The target was the bacterial enzyme muconolactone Delta-isomerase.

Target sequence: MLFHVRMDVHLPHDLDPDVRADTVAREKAYSQRLQRAGKWPHLWRIAGEYSNISVFDVDSADELHDLLSALPLFPHMTIKVTPLATHPSKVTDALV

Starting nanobody, numbered sequentially along its chain: EVQLVESGGGLVQAGGSLRLSCVASGITLSGRAMAWYRQPPGNERDWVATISDYFPLEADSVKGRFTVSRDNAKNTLYLQMNSLEPEDTATYYCWDNFSQIWGQGTLVTVSS

Modelled complex:
Amino acid sequence: MLFHVRMDVHLPHDLDPDVRADTVAREKAYSQRLQRAGKWPHLWRIAGEYSNISVFDVDSADELHDLLSALPLFPHMTIKVTPLATHPSKVTDALV
Amino acid sequence: EVQLVESGGGLVQAGGSLRLSCVASGITLSGRAMAWYRQPPGNERDWVATISDYFPLEADSVKGRFTVSRDNAKNTLYLQMNSLEPEDTATYYCWDNFSQIWGQGTLVTVSS
């Protein structure tokens, strides 16, 4: 199942710089694992914001919630999820 | 007040097994993402496994050898470590992602 996910990150300005660096490094490593596992096929920076547009490919909303809630940055995020369905105009096949 | 206390670390020979425990107080594990991290000597903390209400997820480097689990009735998180190798030597930490709290760690040493 595909889900469009917008994540907006709001780190506290007074967060200890070493804690911030550690959290960001763990976030990067965790997200890259999900991407390599095929759970997170699209990840894009929203230009000018500490935010992303993502697409997740998971088996259920429960799985999506588990993966998102485990992000090291999750306590600092506002997240919007939009479930996606197959569009009838999607090119599925058979050119030529 | 949230407290996480790890136990079960020690010295084990390569190929051996250990089970780590993390007892939580001041929180209920239900509805939380909990994780295991490890810090090898002289290195940064590295993610090992995460578990929430629905799914465990283990890092590829330990997949098939380590299993994360929990017992909500005992408010305890577990890490079953099998087929241990010297590269698994590290201090293992329990982590609550919601409160952003670390445990004090338990040392695992794997000898050849």

All the structures and binding effects here were computed, and only experiments could confirm them.

## Candidate 1: position 52

We began with S to G at position 52, in the binder's CDR2, and predicted affinity increased over the starting design. The serine had packed against D66, on a target helix, and formed a hydrogen bond with it. Glycine hardly reached that aspartate. Elsewhere, binder N97 gained contact with target A70, while binder L57 lost its packing on target Y30.

Why might giving up a hydrogen bond pay? Glycine has no side chain and allows unusual backbone angles, so perhaps the loop settled more comfortably against the helix. This became the working design.

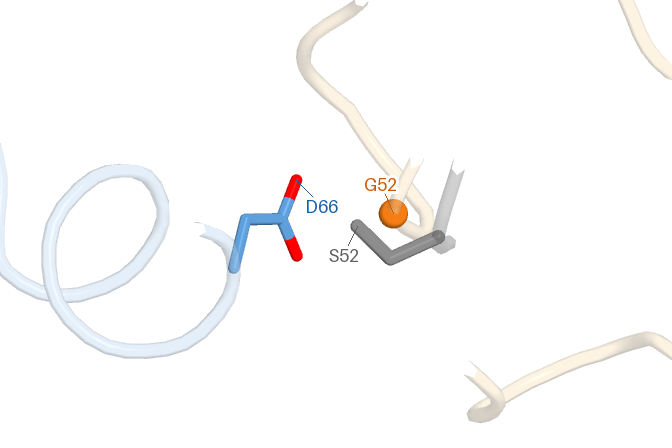
S to G at binder position 52 near target D66, with the old side chain in gray, the new one in orange and the target's residues in blue. Each close-up shows one of several predicted models, with close polar atoms joined by dashes; only those that persist from model to model count as bonds in the text.

## Candidate 2: position 98

Next came F to L at position 98, in CDR3, which was predicted to improve binding. Phenylalanine had only grazed P75 in a target loop, whereas leucine packed against nearby F74. Binder W47 lost a contact with target Y30. Both side chains are hydrophobic, and the smaller, more flexible one may simply have been easier to fit beside this loop, whether or not the new contact mattered. We carried L98 forward.

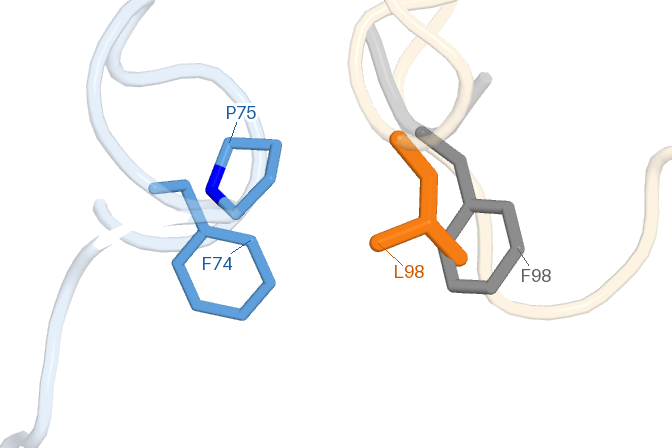
F to L at binder position 98, with target F74 and P75.

## Candidate 3: position 97

One residue earlier in CDR3, N to I at position 97 was expected to hurt. Asparagine had formed hydrogen bonds to the backbone of target S69 and L71, where a helix gives way to a loop, and had packed on A70. Isoleucine packed on target A70 and P75 but could make neither bond.

Binder W47, T50 and D53 picked up contacts with target Y30, A70 and H65, respectively, and binder A33 lost target A70. The gains apparently could not make up for taking a polar partner away from the target's backbone. N97 stayed.

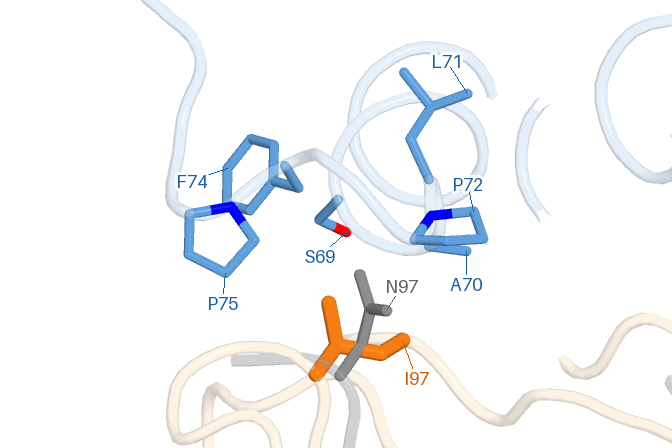
N to I at binder position 97, with target S69, A70, L71, P72, F74 and P75.

## Candidate 4: position 55

Back in CDR2, the calculation disfavored F to Y at position 55. Phenylalanine had rested on target D62 and E63, with its backbone hydrogen-bonded to D66. Tyrosine kept all of that, packed on D66 as well and added a hydrogen bond to target S60. Binder W47 also regained target Y30.

So the contacts did not explain this result. One possibility was that the hydroxyl cost more to pull out of water than its new bond returned. We kept the phenylalanine.

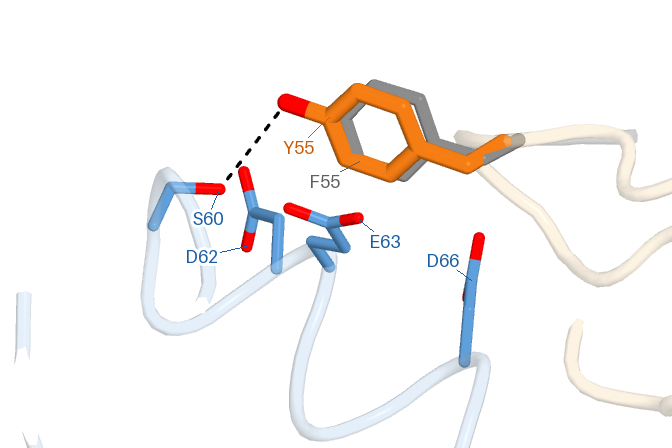
F to Y at binder position 55, with target S60, D62, E63 and D66.

## Candidate 5: position 33

In CDR1, A to I at position 33 was predicted to destabilize the complex severely. The binder's alanine had packed against target A70, one small side chain meeting another. With isoleucine, no reliable binding arrangement emerged, so there were no new contacts to inspect. A bulky, branched residue probably had too little room there. The working design was unchanged.

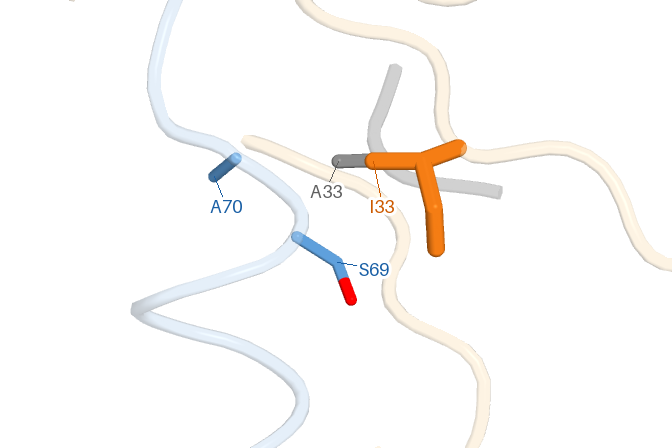
A to I at binder position 33, with target S69 and A70.

## Candidate 6: positions 33 and 55

This candidate paired A to T at position 33 with F to N at position 55, and predicted affinity decreased sharply. The original residues had covered target A70 and the acidic stretch of D62, E63 and D66, but the variant could not be placed on the target with confidence. Threonine might have crowded A70, since it branches close to the backbone as isoleucine does, or asparagine might have offered too little nonpolar surface. We could not separate the two effects, and neither mutation was kept.

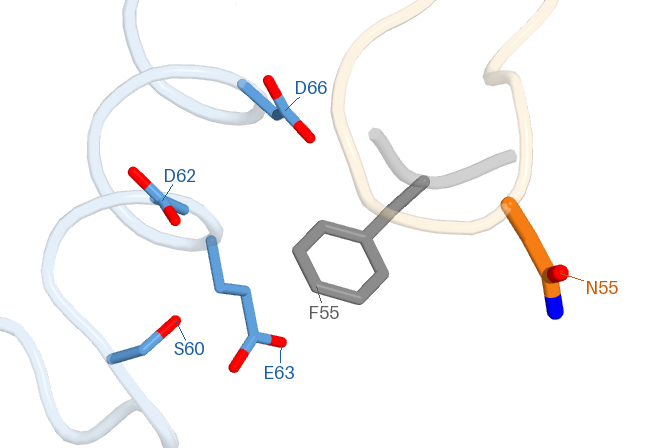
F to N at binder position 55, with target S60, D62, E63 and D66.

## Candidate 7: positions 54 and 55

Two CDR2 neighbors changed together, Y to L at position 54 and F to L at position 55. The pair was strongly disfavored by the calculation. Between them, the rings had packed on target D62, E63 and D66, and both residues had backbone hydrogen bonds to D66. With two leucines, the modelled docking was too uncertain to read. Removing both rings at once may have left this acidic patch poorly covered, but that did not tell us what either mutation would do alone. We set the pair aside.

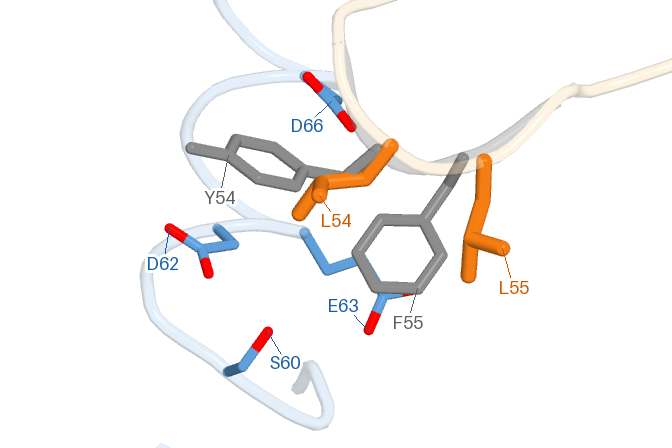
Y to L at binder position 54 and F to L at position 55, with target S60, D62, E63 and D66.

## Candidate 8: position 100

In CDR3, Q to E at position 100 was predicted to impair binding. Glutamine had packed on target P75 and hydrogen-bonded to the backbone of P72. Glutamate kept P75 and gained both packing and a hydrogen bond with target H76, but lost the P72 bond.

The two side chains have nearly the same shape, yet only glutamine's amide can donate a hydrogen bond to a backbone carbonyl. Losing that donor, and bringing a charge into the interface, plausibly outweighed the histidine contact. Q100 remained.

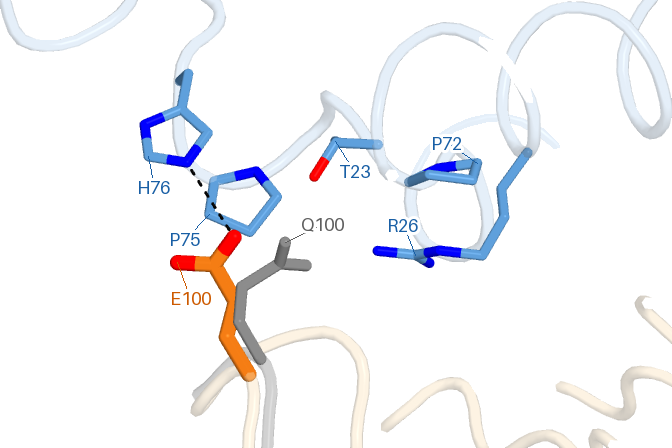
Q to E at binder position 100, with target T23, R26, P72, P75 and H76.

## Candidate 9: positions 52 and 57

Then came G to I at position 52 with L to F at position 57, both in CDR2, a combination expected to hurt badly. The glycine had been only lightly in touch with target D66, and the leucine with target Y30 and L34. The variant gave no trustworthy complex. Both mutations added bulk, so crowding was a reasonable guess, and the lesson is that a light contact need not mean spare room. Either could have been responsible, and both were dropped.

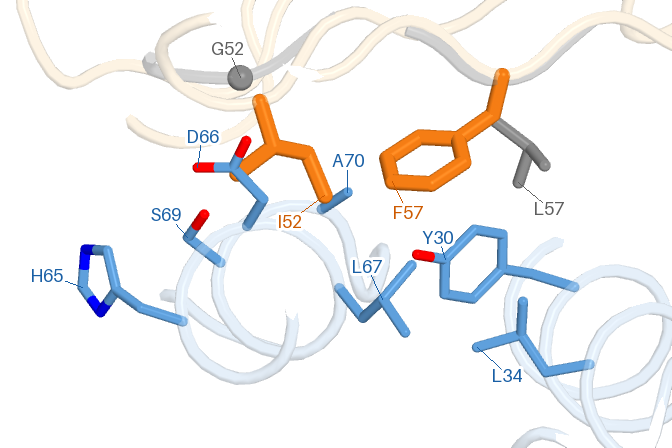
G to I at binder position 52 and L to F at position 57, laid onto the earlier design's pose, with target Y30, L34, H65, D66, L67, S69 and A70.

## Candidate 10: position 54

With Y to R at position 54, predicted affinity was essentially unchanged. Tyrosine had packed on target D62 and D66. Arginine kept the D62 packing and the backbone hydrogen bond to D66, and traded the D66 packing for a salt bridge with D62. Binder T50 and L57 gained contacts with target Y30 and L34, respectively.

A positive charge suits an acidic helix, but exposed salt bridges compete with water, and this one seemed only to balance what was lost. The working design kept Y54.

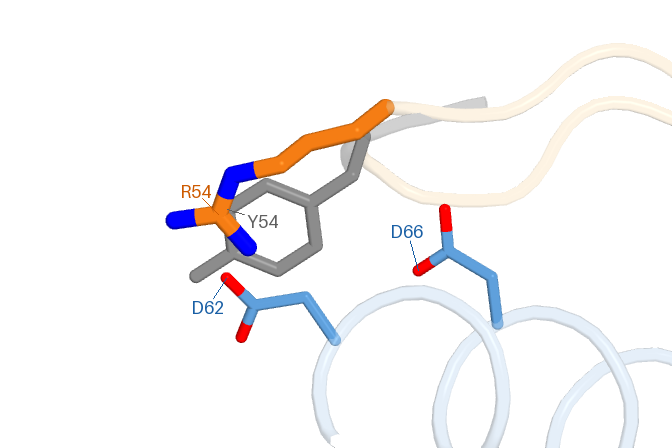
Y to R at binder position 54, with target D62 and D66.

## Candidate 11: position 56

Still in CDR2, P to L at position 56 was predicted to stabilize the complex. Neither proline nor leucine made lasting contact with the target, but their neighbors rearranged. Binder F55 left target D62 and E63, lost its backbone hydrogen bond to D66 and packed instead on L67 and A70. Binder Y54 took over contact with target E63.

Proline restricts the backbone, so replacing it probably let the loop move the phenylalanine from acidic surroundings onto a more hydrophobic patch. L56 joined the working design.

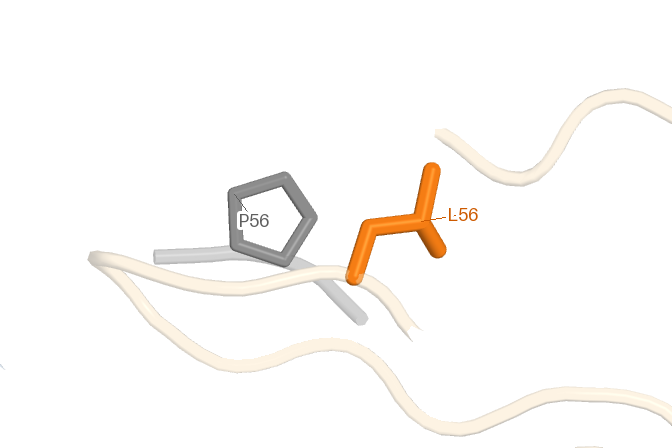
P to L at binder position 56, with no target residue close enough to be drawn.

## Candidate 12: positions 55 and 97

The combination of F to N at position 55 and N to E at position 97 was predicted to impair binding severely. Binder F55 had been packing on target D66, L67 and A70, while binder N97 hydrogen-bonded to the backbone of target S69, A70 and L71. No dependable model of the new complex was obtained. One mutation removed a hydrophobic side chain and the other removed a hydrogen bond donor, so either or both could have accounted for the result. Neither went forward.

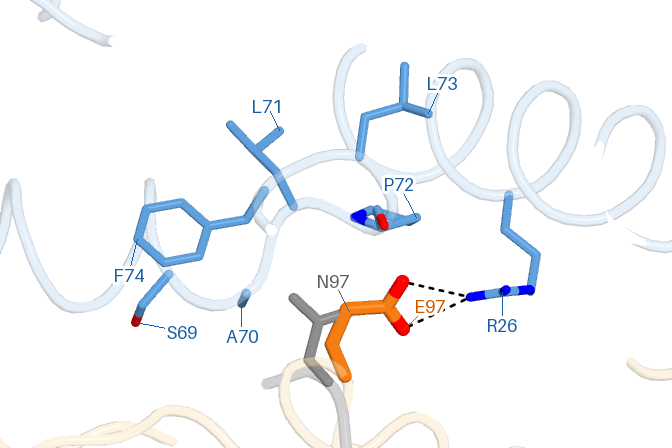
N to E at binder position 97, with target R26, S69, A70, L71, P72, L73 and F74.

## Candidate 13: position 30

In CDR1, S to R at position 30 was about neutral in the calculation. Neither side chain had a persistent contact with the target. Even a long, charged residue presumably mattered little when it had no partner across the interface. S30 was retained.

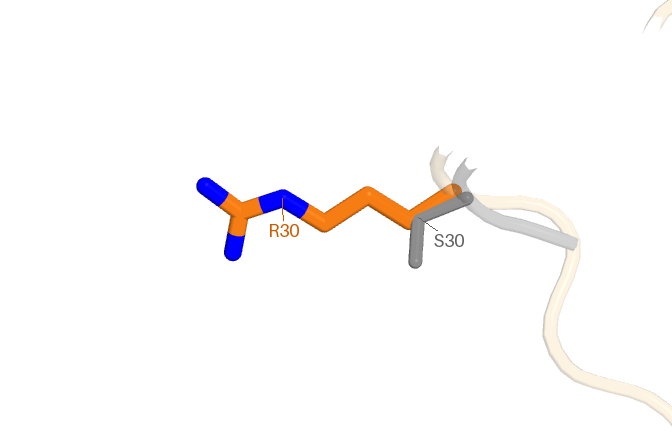
S to R at binder position 30, with no target residue close enough to be drawn.

## Candidate 14: positions 55 and 99

Here F to L at position 55 came with S to G at position 99, in CDR3, and predicted affinity increased. Leucine kept the packing on target D66 and L67, gave up A70 and restored the backbone hydrogen bond to D66. Position 99 had no regular target contact before or after. Binder Y54 lost target E63, binder L57 lost target Y30, and binder N97 lost its bond to the backbone of target A70.

Leucine may have fitted the helix better, or glycine may have relaxed CDR3, so the credit belonged to the pair. Notice that L55 had also appeared in candidate 7, but between L54 and P56 rather than Y54 and L56. Both mutations entered the working design.

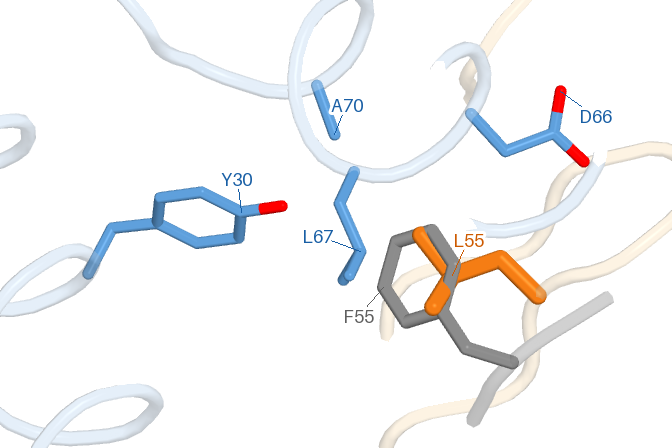
F to L at binder position 55, with target Y30, D66, L67 and A70.

## Candidate 15: position 98

Changing L to I at position 98 was expected neither to help nor to hurt. Leucine had packed on target F74, whereas isoleucine merely brushed target S69 and P75. Binder N97 regained its bond to the backbone of target A70, and binder L55 lost its backbone bond to target D66. Those shifts may have cancelled, and they suggested that touching F74 was not essential. We stayed with L98.

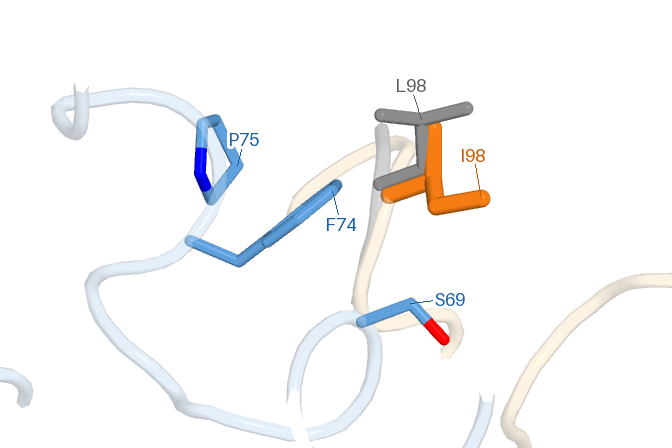
L to I at binder position 98, with target S69, F74 and P75.

## Candidate 16: position 55

The mutation L to G at position 55 was predicted to destabilize the complex greatly. Glycine preserved the backbone hydrogen bond to target D66, but the packing on D66 and L67 disappeared, with no other contact changes. That pointed to the side chain's nonpolar bulk as an important contribution, although extra loop flexibility could also have been costly. L55 stayed in place.

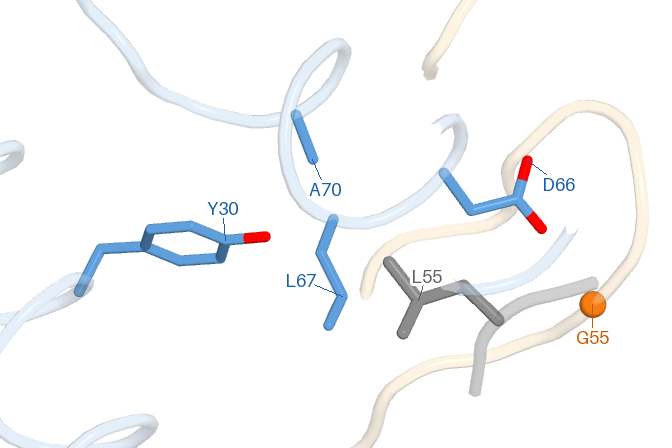
L to G at binder position 55, with target Y30, D66, L67 and A70.

## Candidate 17: position 53

Also in CDR2, D to G at position 53 left predicted affinity about the same. The aspartate had reached target D66 through a backbone hydrogen bond, and glycine made that bond too. Here the backbone appeared to do the work, leaving little to lose with the side chain. The working design kept D53.

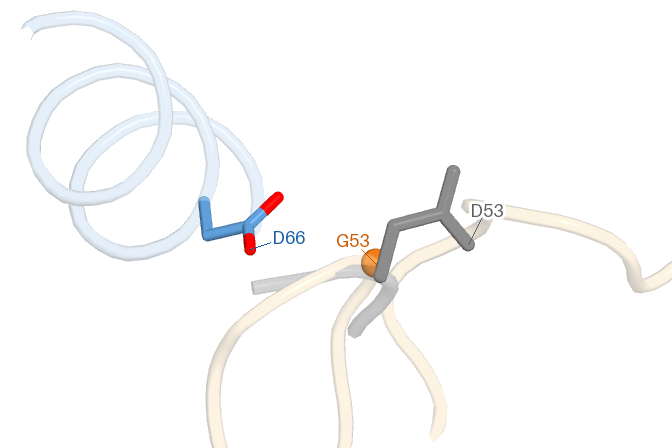
D to G at binder position 53, with target D66.

## Candidate 18: positions 97 and 100

In CDR3, N to Y at position 97 together with Q to I at position 100 was heavily disfavored by the calculation. The two amides had hydrogen-bonded to the backbone of target S69, L71 and P72, while packing on A70 and P75. The variant's position on the target could not be predicted reliably. Losing both amides was a likely cause, consistent with candidates 3 and 8, though tyrosine's size might have contributed. We kept neither mutation.

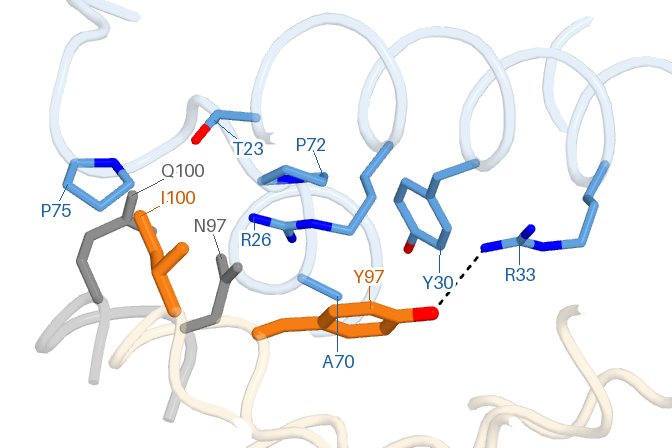
N to Y at binder position 97 and Q to I at position 100, with target T23, R26, Y30, R33, A70, P72 and P75.

## Candidate 19: positions 52 and 98

With G to T at position 52 and L to I at position 98, predicted affinity decreased steeply. Threonine packed on target D66 and hydrogen-bonded to it, much as the original serine had, while binder D53 and L55 lost their backbone bonds to that aspartate. Isoleucine left target F74 and only skimmed P75.

Because I98 alone had been about neutral, threonine was the likelier cause. Its side chain may have held the loop's backbone away from D66, which fitted the earlier preference for glycine. The pair was discarded.

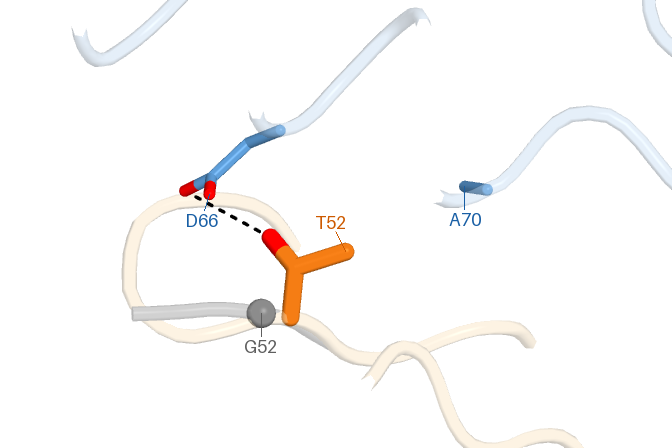
G to T at binder position 52, with target D66 and A70.

## What the predictions favored

The best design overall was candidate 14, which carried G52, L55, L56, L98 and G99. It was strongly favored over the starting nanobody by the calculation, and its interface was predicted with confidence.

Final sequence: EVQLVESGGGLVQAGGSLRLSCVASGITLSGRAMAWYRQPPGNERDWVATIGDYLLLEADSVKGRFTVSRDNAKNTLYLQMNSLEPEDTATYYCWDNLGQIWGQGTLVTVSS

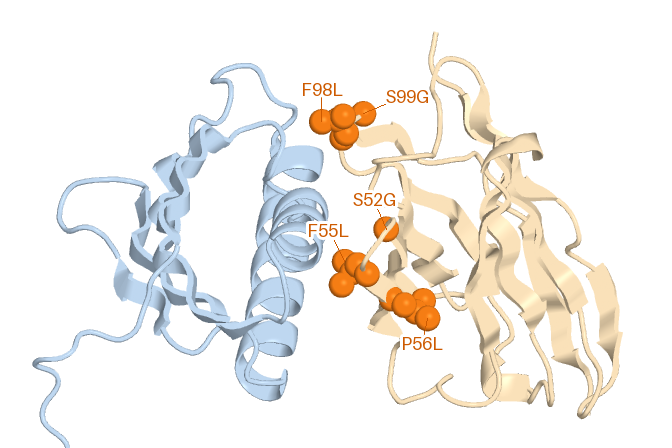
The whole final complex, with the target in pale blue, the binder in pale orange and the side chains that differ from the start as orange spheres.

So what did this target want from a binder? Around target D66, the predictions favored a close approach by CDR2, with backbone hydrogen bonds from binder positions 53 to 55. That went with glycine at 52, a hydrophobic side chain at 55 to cover target L67, and leucine rather than proline at 56. At 54, tyrosine and arginine served about equally against target D62.

Along target S69 to P75, the predictions favored the binder's amides N97 and Q100 as partners for the backbone, a small A33 facing target A70, and leucine or isoleucine at 98. Binder Y37, W95 and W102 packed on target R26, and binder W47 on target R33, though none of these aromatics was ever varied.

The calculations argued against adding bulk at binder positions 33 or 52, removing the side chain at 55 or giving it a polar tip, and replacing either amide. They also warned against judging by added contacts alone, since several candidates gained a hydrogen bond and still lost predicted affinity.